The starting design is a 65-residue helical minibinder, set against a bacterial protein-tyrosine-phosphatase at a site made mostly of loops.

Starting binder: MTELEKVLDDIPFLFPQARYYIRHRARKVKEDPSDENRRKAIETVEEYAEIKDRLFERLIEVLRQ

Target: MPAVLFVCMGNICRSPTAEGVFRERVRASGLGEAIHTDSAGTHDYHIGKRPDPRSHTEAQSRGVDISDLRARQVDSHDFEFFDYLLAMDEANYDWLIAEAPSALRARIHPFLRFAPDVPERWVPDPYFGGDAGFRHVFDLVEAASDGLLAELCQRYSLV

Here is the predicted structure of the unmutated complex.
Amino acid sequence: MPAVLFVCMGNICRSPTAEGVFRERVRASGLGEAIHTDSAGTHDYHIGKRPDPRSHTEAQSRGVDISDLRARQVDSHDFEFFDYLLAMDEANYDWLIAEAPSALRARIHPFLRFAPDVPERWVPDPYFGGDAGFRHVFDLVEAASDGLLAELCQRYSLV
Amino acid sequence: MTELEKVLDDIPFLFPQARYYIRHRARKVKEDPSDENRRKAIETVEEYAEIKDRLFERLIEVLRQ
Repeated sequence: MPAVLFVCMGNICRSPTAEGVFRERVRASGLGEAIHTDSAGTHDYHIGKRPDPRSHTEAQSRGVDISDLRARQVDSHDFEFFDYLLAMDEANYDWLIAEAPSALRARIHPFLRFAPDVPERWVPDPYFGGDAGFRHVFDLVEAASDGLLAELCQRYSLV
Repeated sequence: MTELEKVLDDIPFLFPQARYYIRHRARKVKEDPSDENRRKAIETVEEYAEIKDRLFERLIEVLRQ
């Protein structure tokens, strides 16, 4: 059963959005028992918090429920447990590479690798931006989630 | 939650976020001290200086109401 971890800095804006969108895609495809989905942050400032209200509002407007999610920090066991660790931005990617055992670095990917048709390579941190930033994050997350699901289905022969 | 409390809730995260992204850019400059990497690092500092100014301007605005 493939396991996927979405990673940003605080685990309240980008990575819980990615977890919510992706798990809804997985459930809608009938694969809820075949793919494990989670998210975490590189830092501990928000541990235990609900998703940012702006992320929750945008998710709700798109029919995605993230209200059950709570922030946590990446721990050392995550590198062995998750087959894919998906970095939202370059700082998240480099942080994960530095923290991972060298043998497990191949599991770490830019999330937008799975959205090859978008021009962006990274999902920007929306925290200090306006509402358009949260909408933009959601658009990028949806595109990459579709590509990630397609890759997992192909790689793991899921139907 | 009052408007003041919303702005005050953002303050604790300004400097940790700035530190995270500036440190990342500083590491890139240390690895490759090109003009491009220096420019990106400086731009990141400038971005957070602007965010700080906007946040404090909003605090002043709320307190004047």

The binder's first helix supplies most of the interface. Its D10, F13 and L14 meet a cluster of target rings, Y45, H46, Y127 and F128. Its Q17, Y20 and Y21 settle around target M9, A91 and D125, while its H24, R25 and K28 face the target's acidic E90 and D94. From the second helix, binder I51 leans on target F128.

All structures and outcomes here are computed predictions, untested by experiment. Each variant is made from, and compared with, the best design so far, called the incumbent.

## Positions 13, 14 and 24

What do F13->A, L14->I and H24->N mean for binding? Predicted binding is greatly reduced.

Alanine at 13 still touches target Y127 but cannot reach Y45 and H46 as phenylalanine does. Asparagine at 24 keeps the hydrogen bond to target D94 while losing contact with E90, and isoleucine at 14 stays against target F128. Binder Q17 also loses its hydrogen bond to target D125. Less buried surface is a plausible cause, though no substitution is isolated.

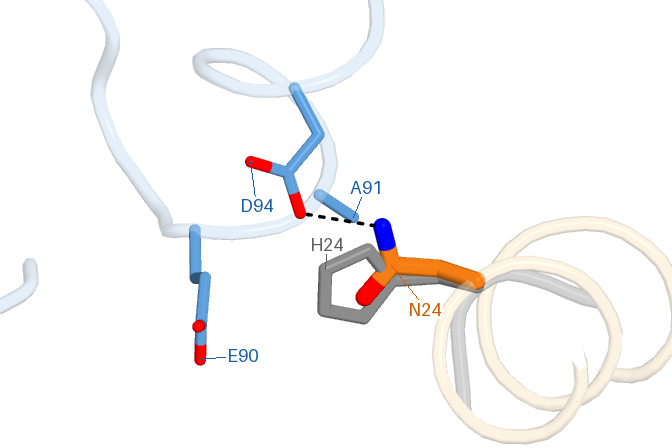
H24->N beside target E90, A91 and D94, with the old side chain gray, the new one orange and target residues blue. Only one of the repeated predictions is pictured each time, with dashes for its possible hydrogen bonds; the text follows the consensus of the predictions, so the two can differ.

## Positions 10, 20 and 25

Is the variant with D10->Y, Y20->F and R25->N tighter or looser than the incumbent? It is predicted to be much looser.

Tyrosine at 10 trades a hydrogen bond to target Y127 for one to target R54. Phenylalanine at 20 preserves the ring's packing but, lacking a hydroxyl, drops the hydrogen bonds to target A91 and N92. Asparagine at 25 gives up the salt bridge to target E90. Which change matters most is unresolved.

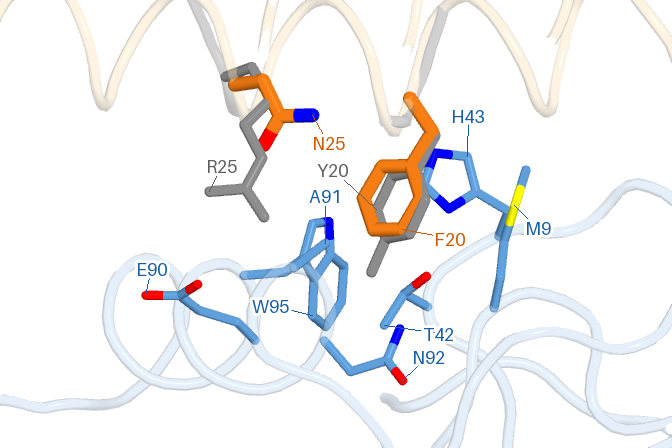
Y20->F and R25->N, with target M9, H43, E90, A91 and N92.

## Positions 3, 9 and 13

Are E3->P, D9->E and F13->W an upgrade? Yes, they are a predicted upgrade, and all three enter the incumbent.

Tryptophan at 13 keeps phenylalanine's contacts with target Y45, H46 and Y127 and extends to M9, G10 and F128. Binder R54 also gains a hydrogen bond to the backbone of target F128. Binder P3 and E9 make no lasting target contact, so the larger ring filling the space between loops is the likeliest explanation, although it is not tested alone.

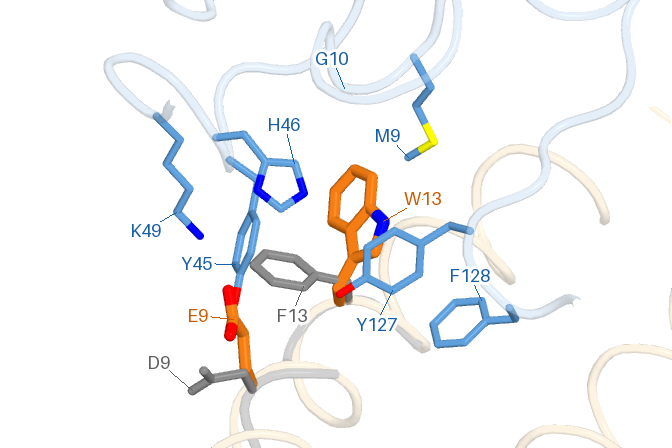
F13->W and D9->E, with target M9, G10, Y45, H46, Y127 and F128.

## Positions 13, 14 and 20

In which direction do W13->L, L14->M and Y20->H push binding? Sharply downward, in the prediction.

Leucine at 13 reaches only target H46 and Y127. Histidine at 20 sits against the same target residues as tyrosine, M9, H43 and A91, without its hydrogen bonds, and methionine at 14 still meets target F128. Shrinking two large aromatic side chains probably leaves the interface less well filled.

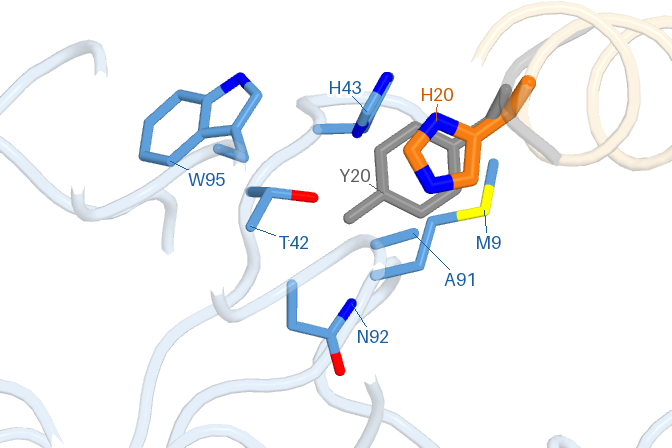
Y20->H among target M9, H43, A91 and N92.

## Positions 14, 21 and 25

What is the consequence of L14->I, Y21->M and R25->P? Expected binding is greatly reduced, and the binder can no longer be placed reliably.

In the incumbent, binder Y21 hydrogen-bonds to target R14, D89 and D125, a network methionine cannot reproduce. Proline at 25 removes the charge that pairs with target E90 and may also disrupt the helix. Either could contribute, as could the changed shape at 14.

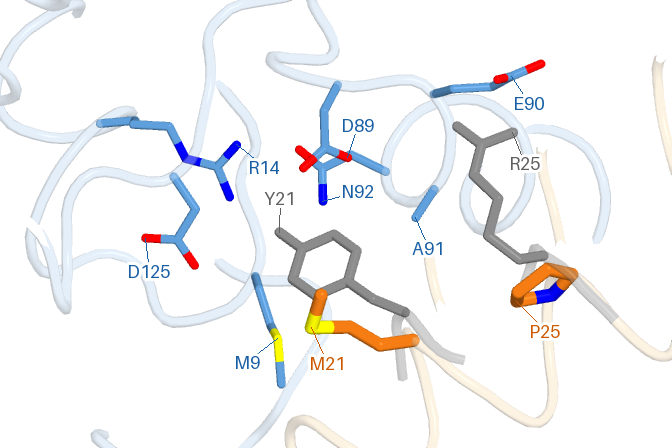
Y21->M and R25->P, with target R14, D89, E90 and D125.

## Position 12

Does P12->G make a tighter or a looser binder? A tighter one, by prediction, and the glycine is carried forward.

Both residues only graze target Y45, so the contacts do not explain the gain. One possibility is that removing a rigid proline lets the helix settle better around neighbouring binder W13.

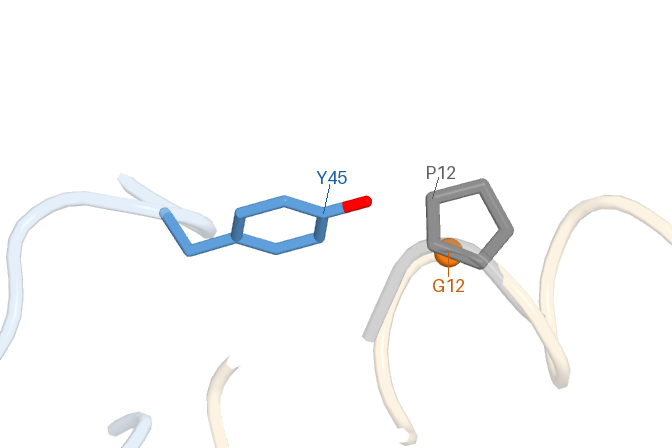
P12->G beside target Y45.

## Positions 28, 48 and 55

Do K28->M, Y48->K and L55->H improve on the incumbent? No, they are a large predicted downgrade, with no dependable bound arrangement.

Methionine cannot form binder K28's salt bridges to target E90 and D94. In the incumbent, binder L55 rests on target F128 and binder Y48 brushes it, so more polar replacements may suit that hydrophobic ring poorly or unsettle the binder's fold.

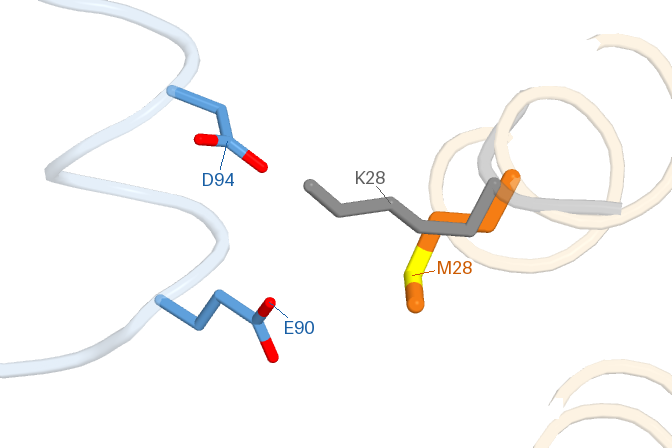
K28->M near target E90 and D94, with the variant laid onto the earlier design's pose.

## Positions 10, 24 and 51

Which way do D10->L, H24->F and I51->V move binding? Steeply downward, according to the prediction, which leaves the binder's position uncertain.

Leucine and phenylalanine cannot supply the hydrogen bonds from binder D10 to target Y127 and from binder H24 to target D94. Valine at 51 offers less reach toward target F128. Leaving polar target groups facing hydrophobic side chains may be part of the cost.

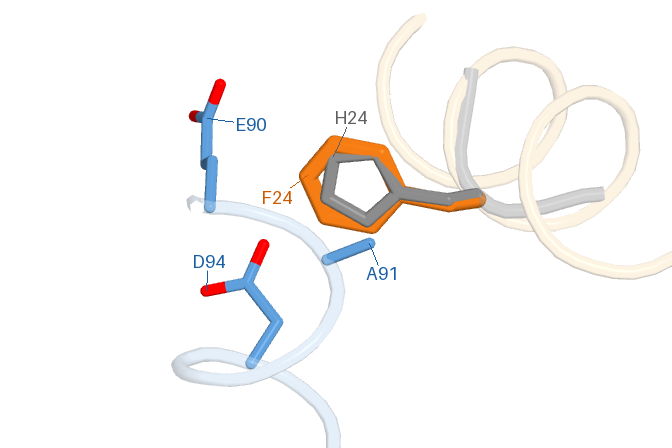
H24->F near target E90, A91 and D94, with the variant overlaid on the earlier design's pose.

## Positions 12, 17 and 54

How do G12->Y, Q17->Y and R54->W affect binding? Computed binding is reduced.

Tyrosine at 17 spreads onto target Y127 and hydrogen-bonds to target H46 instead of D125. Meanwhile binder W13 loses target M9 and G10, and binder D10 loses its hydrogen bond to target Y127, suggesting that the new ring crowds its neighbours. Binder Y12 and W54 find no stable target partner, and the bond to the backbone of target F128 disappears.

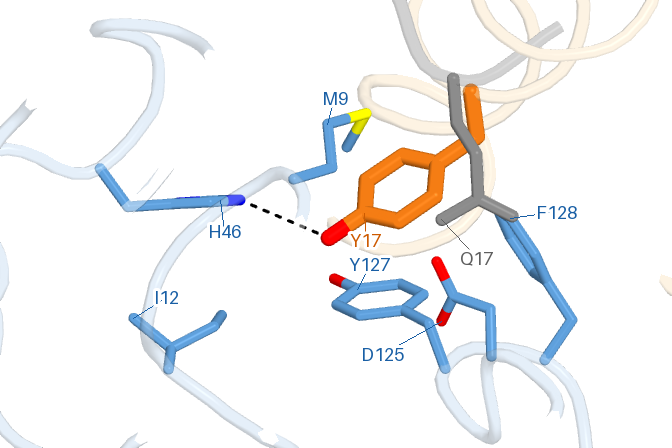
Q17->Y among target M9, H46, D125, Y127 and F128.

## Positions 16, 20 and 23

Is binding tighter or looser with P16->A, Y20->F and R23->G? It is modelled as tighter, and this variant becomes the incumbent.

Phenylalanine at 20 forfeits the hydrogen bonds to target A91 and N92, keeps its packing with M9, H43 and A91, and adds W95. Binder A16 hardly meets the target and G23 has no steady contact, but replacing another proline may help the helix. Y20->F also appears in an earlier, much poorer variant, so its company matters. The hydroxyl looks dispensable here, without its removal necessarily causing the gain.

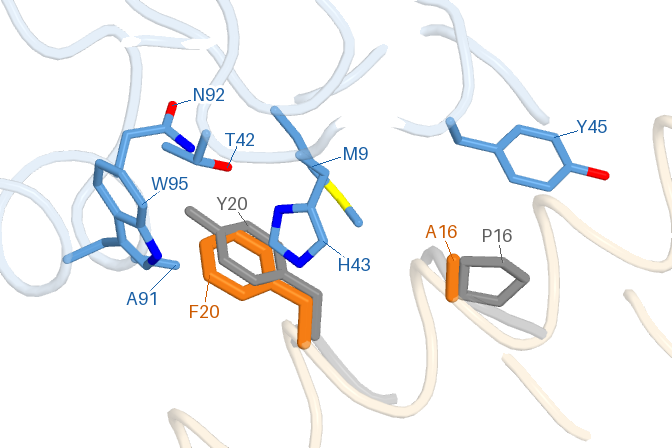
Y20->F and P16->A, with target M9, H43, Y45, A91 and W95.

## Positions 8, 10 and 20

Are L8->F, D10->V and F20->L a step up? No, they are a large predicted step down, and no convincing complex emerges.

Valine cannot keep binder D10's hydrogen bond to target Y127. Leucine at 20 lacks the flat face that lies among target M9, H43, A91 and W95. These seem likelier causes than the change at binder L8, which only skims target Y45.

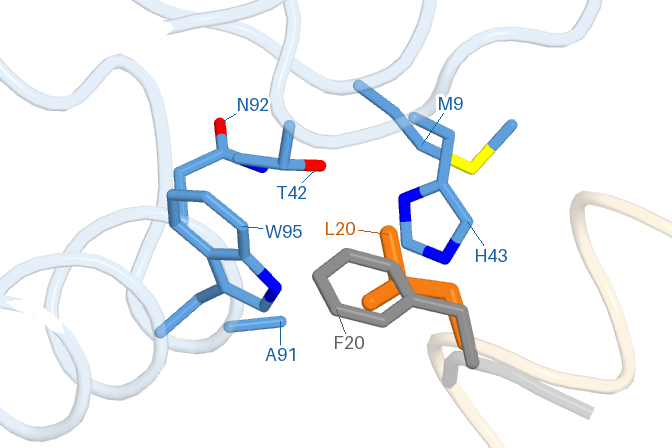
F20->L with target M9, H43, A91 and W95.

## Positions 13, 24 and 54

Where do W13->V, H24->R and R54->W take binding? Downward, as computed.

Valine at 13 retains only target Y127 and F128. Arginine at 24 forms salt bridges with target E90 and D94, but binder R25 loses its own to E90, and tryptophan at 54 lets go of target F128. The new charge pairing apparently cannot offset the losses.

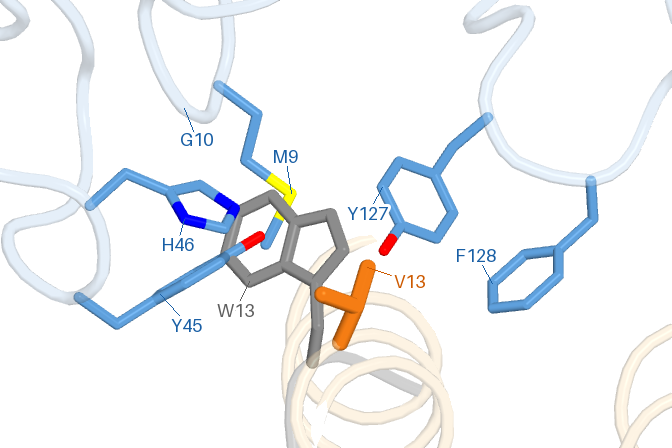
W13->V among target M9, G10, Y45, H46, Y127 and F128.

## Positions 10, 20 and 54

What follows from D10->V, F20->H and R54->A? Predicted binding is reduced.

Valine at 10 exchanges the hydrogen bond to target Y127 for contact with F128. Histidine at 20 misses target W95, and alanine at 54 cannot reach the backbone of target F128. A smaller, more polar ring probably suits position 20 less well, though the effects cannot be separated.

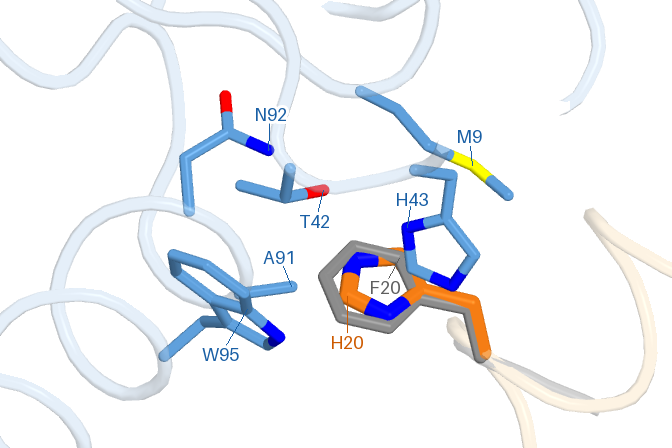
F20->H beside target M9, H43, A91 and W95.

## Position 20

Does F20->I tighten or loosen binding? It is predicted to loosen it greatly.

Isoleucine keeps target M9 and H43 but loses A91 and W95. This lone substitution ties the loss to position 20. Hydrophobicity alone seems insufficient: the site appears to need a broad ring that spans from the target's loops to its helix.

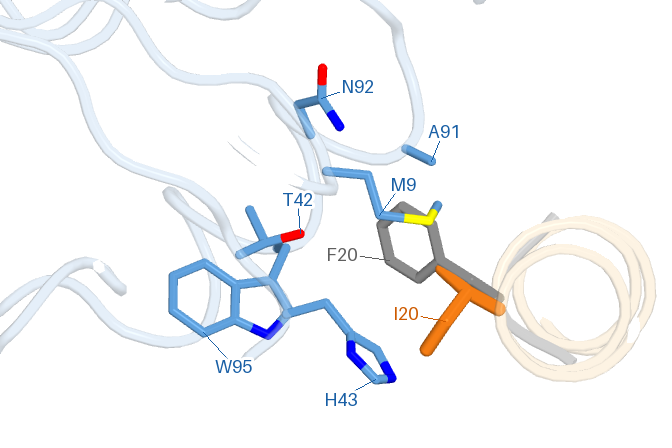
F20->I among target M9, H43, A91 and W95.

## Position 9

Is E9->I an upgrade? No, it is a predicted sideways move, so the incumbent keeps glutamate.

The hydrogen bond to target Y45 involves backbone and survives the substitution. The salt bridge to target K49 goes, as does binder K6's hydrogen bond to target Y127, suggesting that these peripheral interactions add little.

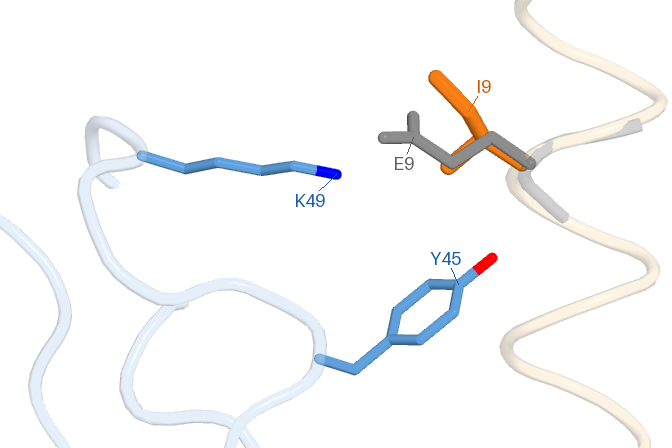
E9->I beside target Y45 and K49.

## Positions 28, 54 and 55

In which direction do K28->L, R54->E and L55->I push binding? Predicted binding stays about where it is, and the incumbent remains.

Leucine at 28 gives up the salt bridges to target E90 and D94. Glutamate at 54 loses the hydrogen bond to target F128, while isoleucine at 55 stays against that ring. The lost polar contacts may be worth little because water competes for them, or small packing shifts around binder W13, A16 and F20 may compensate.

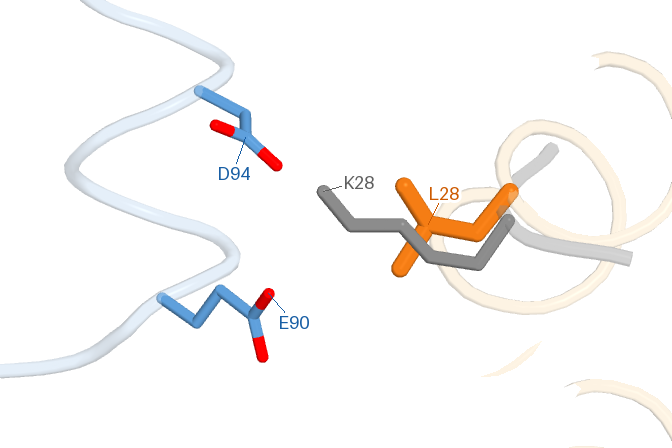
K28->L beside target E90 and D94.

## What this target wants

The best design carries E3->P, D9->E, P12->G, F13->W, P16->A, Y20->F and R23->G, and is predicted to bind far better than the start.

Final binder: MTPLEKVLEDIGWLFAQARFYIGHRARKVKEDPSDENRRKAIETVEEYAEIKDRLFERLIEVLRQ

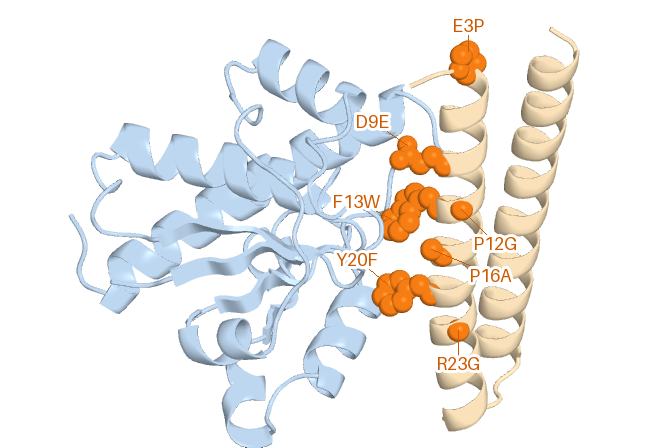
The final complex, with the target pale blue, the binder pale orange and side chains that differ from the start as orange spheres.

The predictions favor large aromatic side chains along the binder's first helix: tryptophan at 13 between the target loops bearing M9, Y45 and Y127, and a six-membered ring at 20 against target M9, H43 and A91, with phenylalanine also reaching W95. Tyrosine at 21 adds hydrogen bonds to target R14, D89 and D125. Of these three positions, only 20 is tested alone.

Around them, the favored designs keep polar binder D10, Q17 and H24 facing target Y127, D125 and D94 respectively, binder R25 paired with target E90, and hydrophobic binder residues 14, 51 and 55 around target F128. The salt bridges from binder positions 9 and 28 appear negotiable.

The predictions argue against smaller side chains at binder 13 or 20 and against proline at 12, and perhaps elsewhere in the contacting stretch of helix. More tentatively, they disfavor extra bulk at 17 and hydrophobic replacements for the hydrogen-bonding residues at 10, 21 and 24.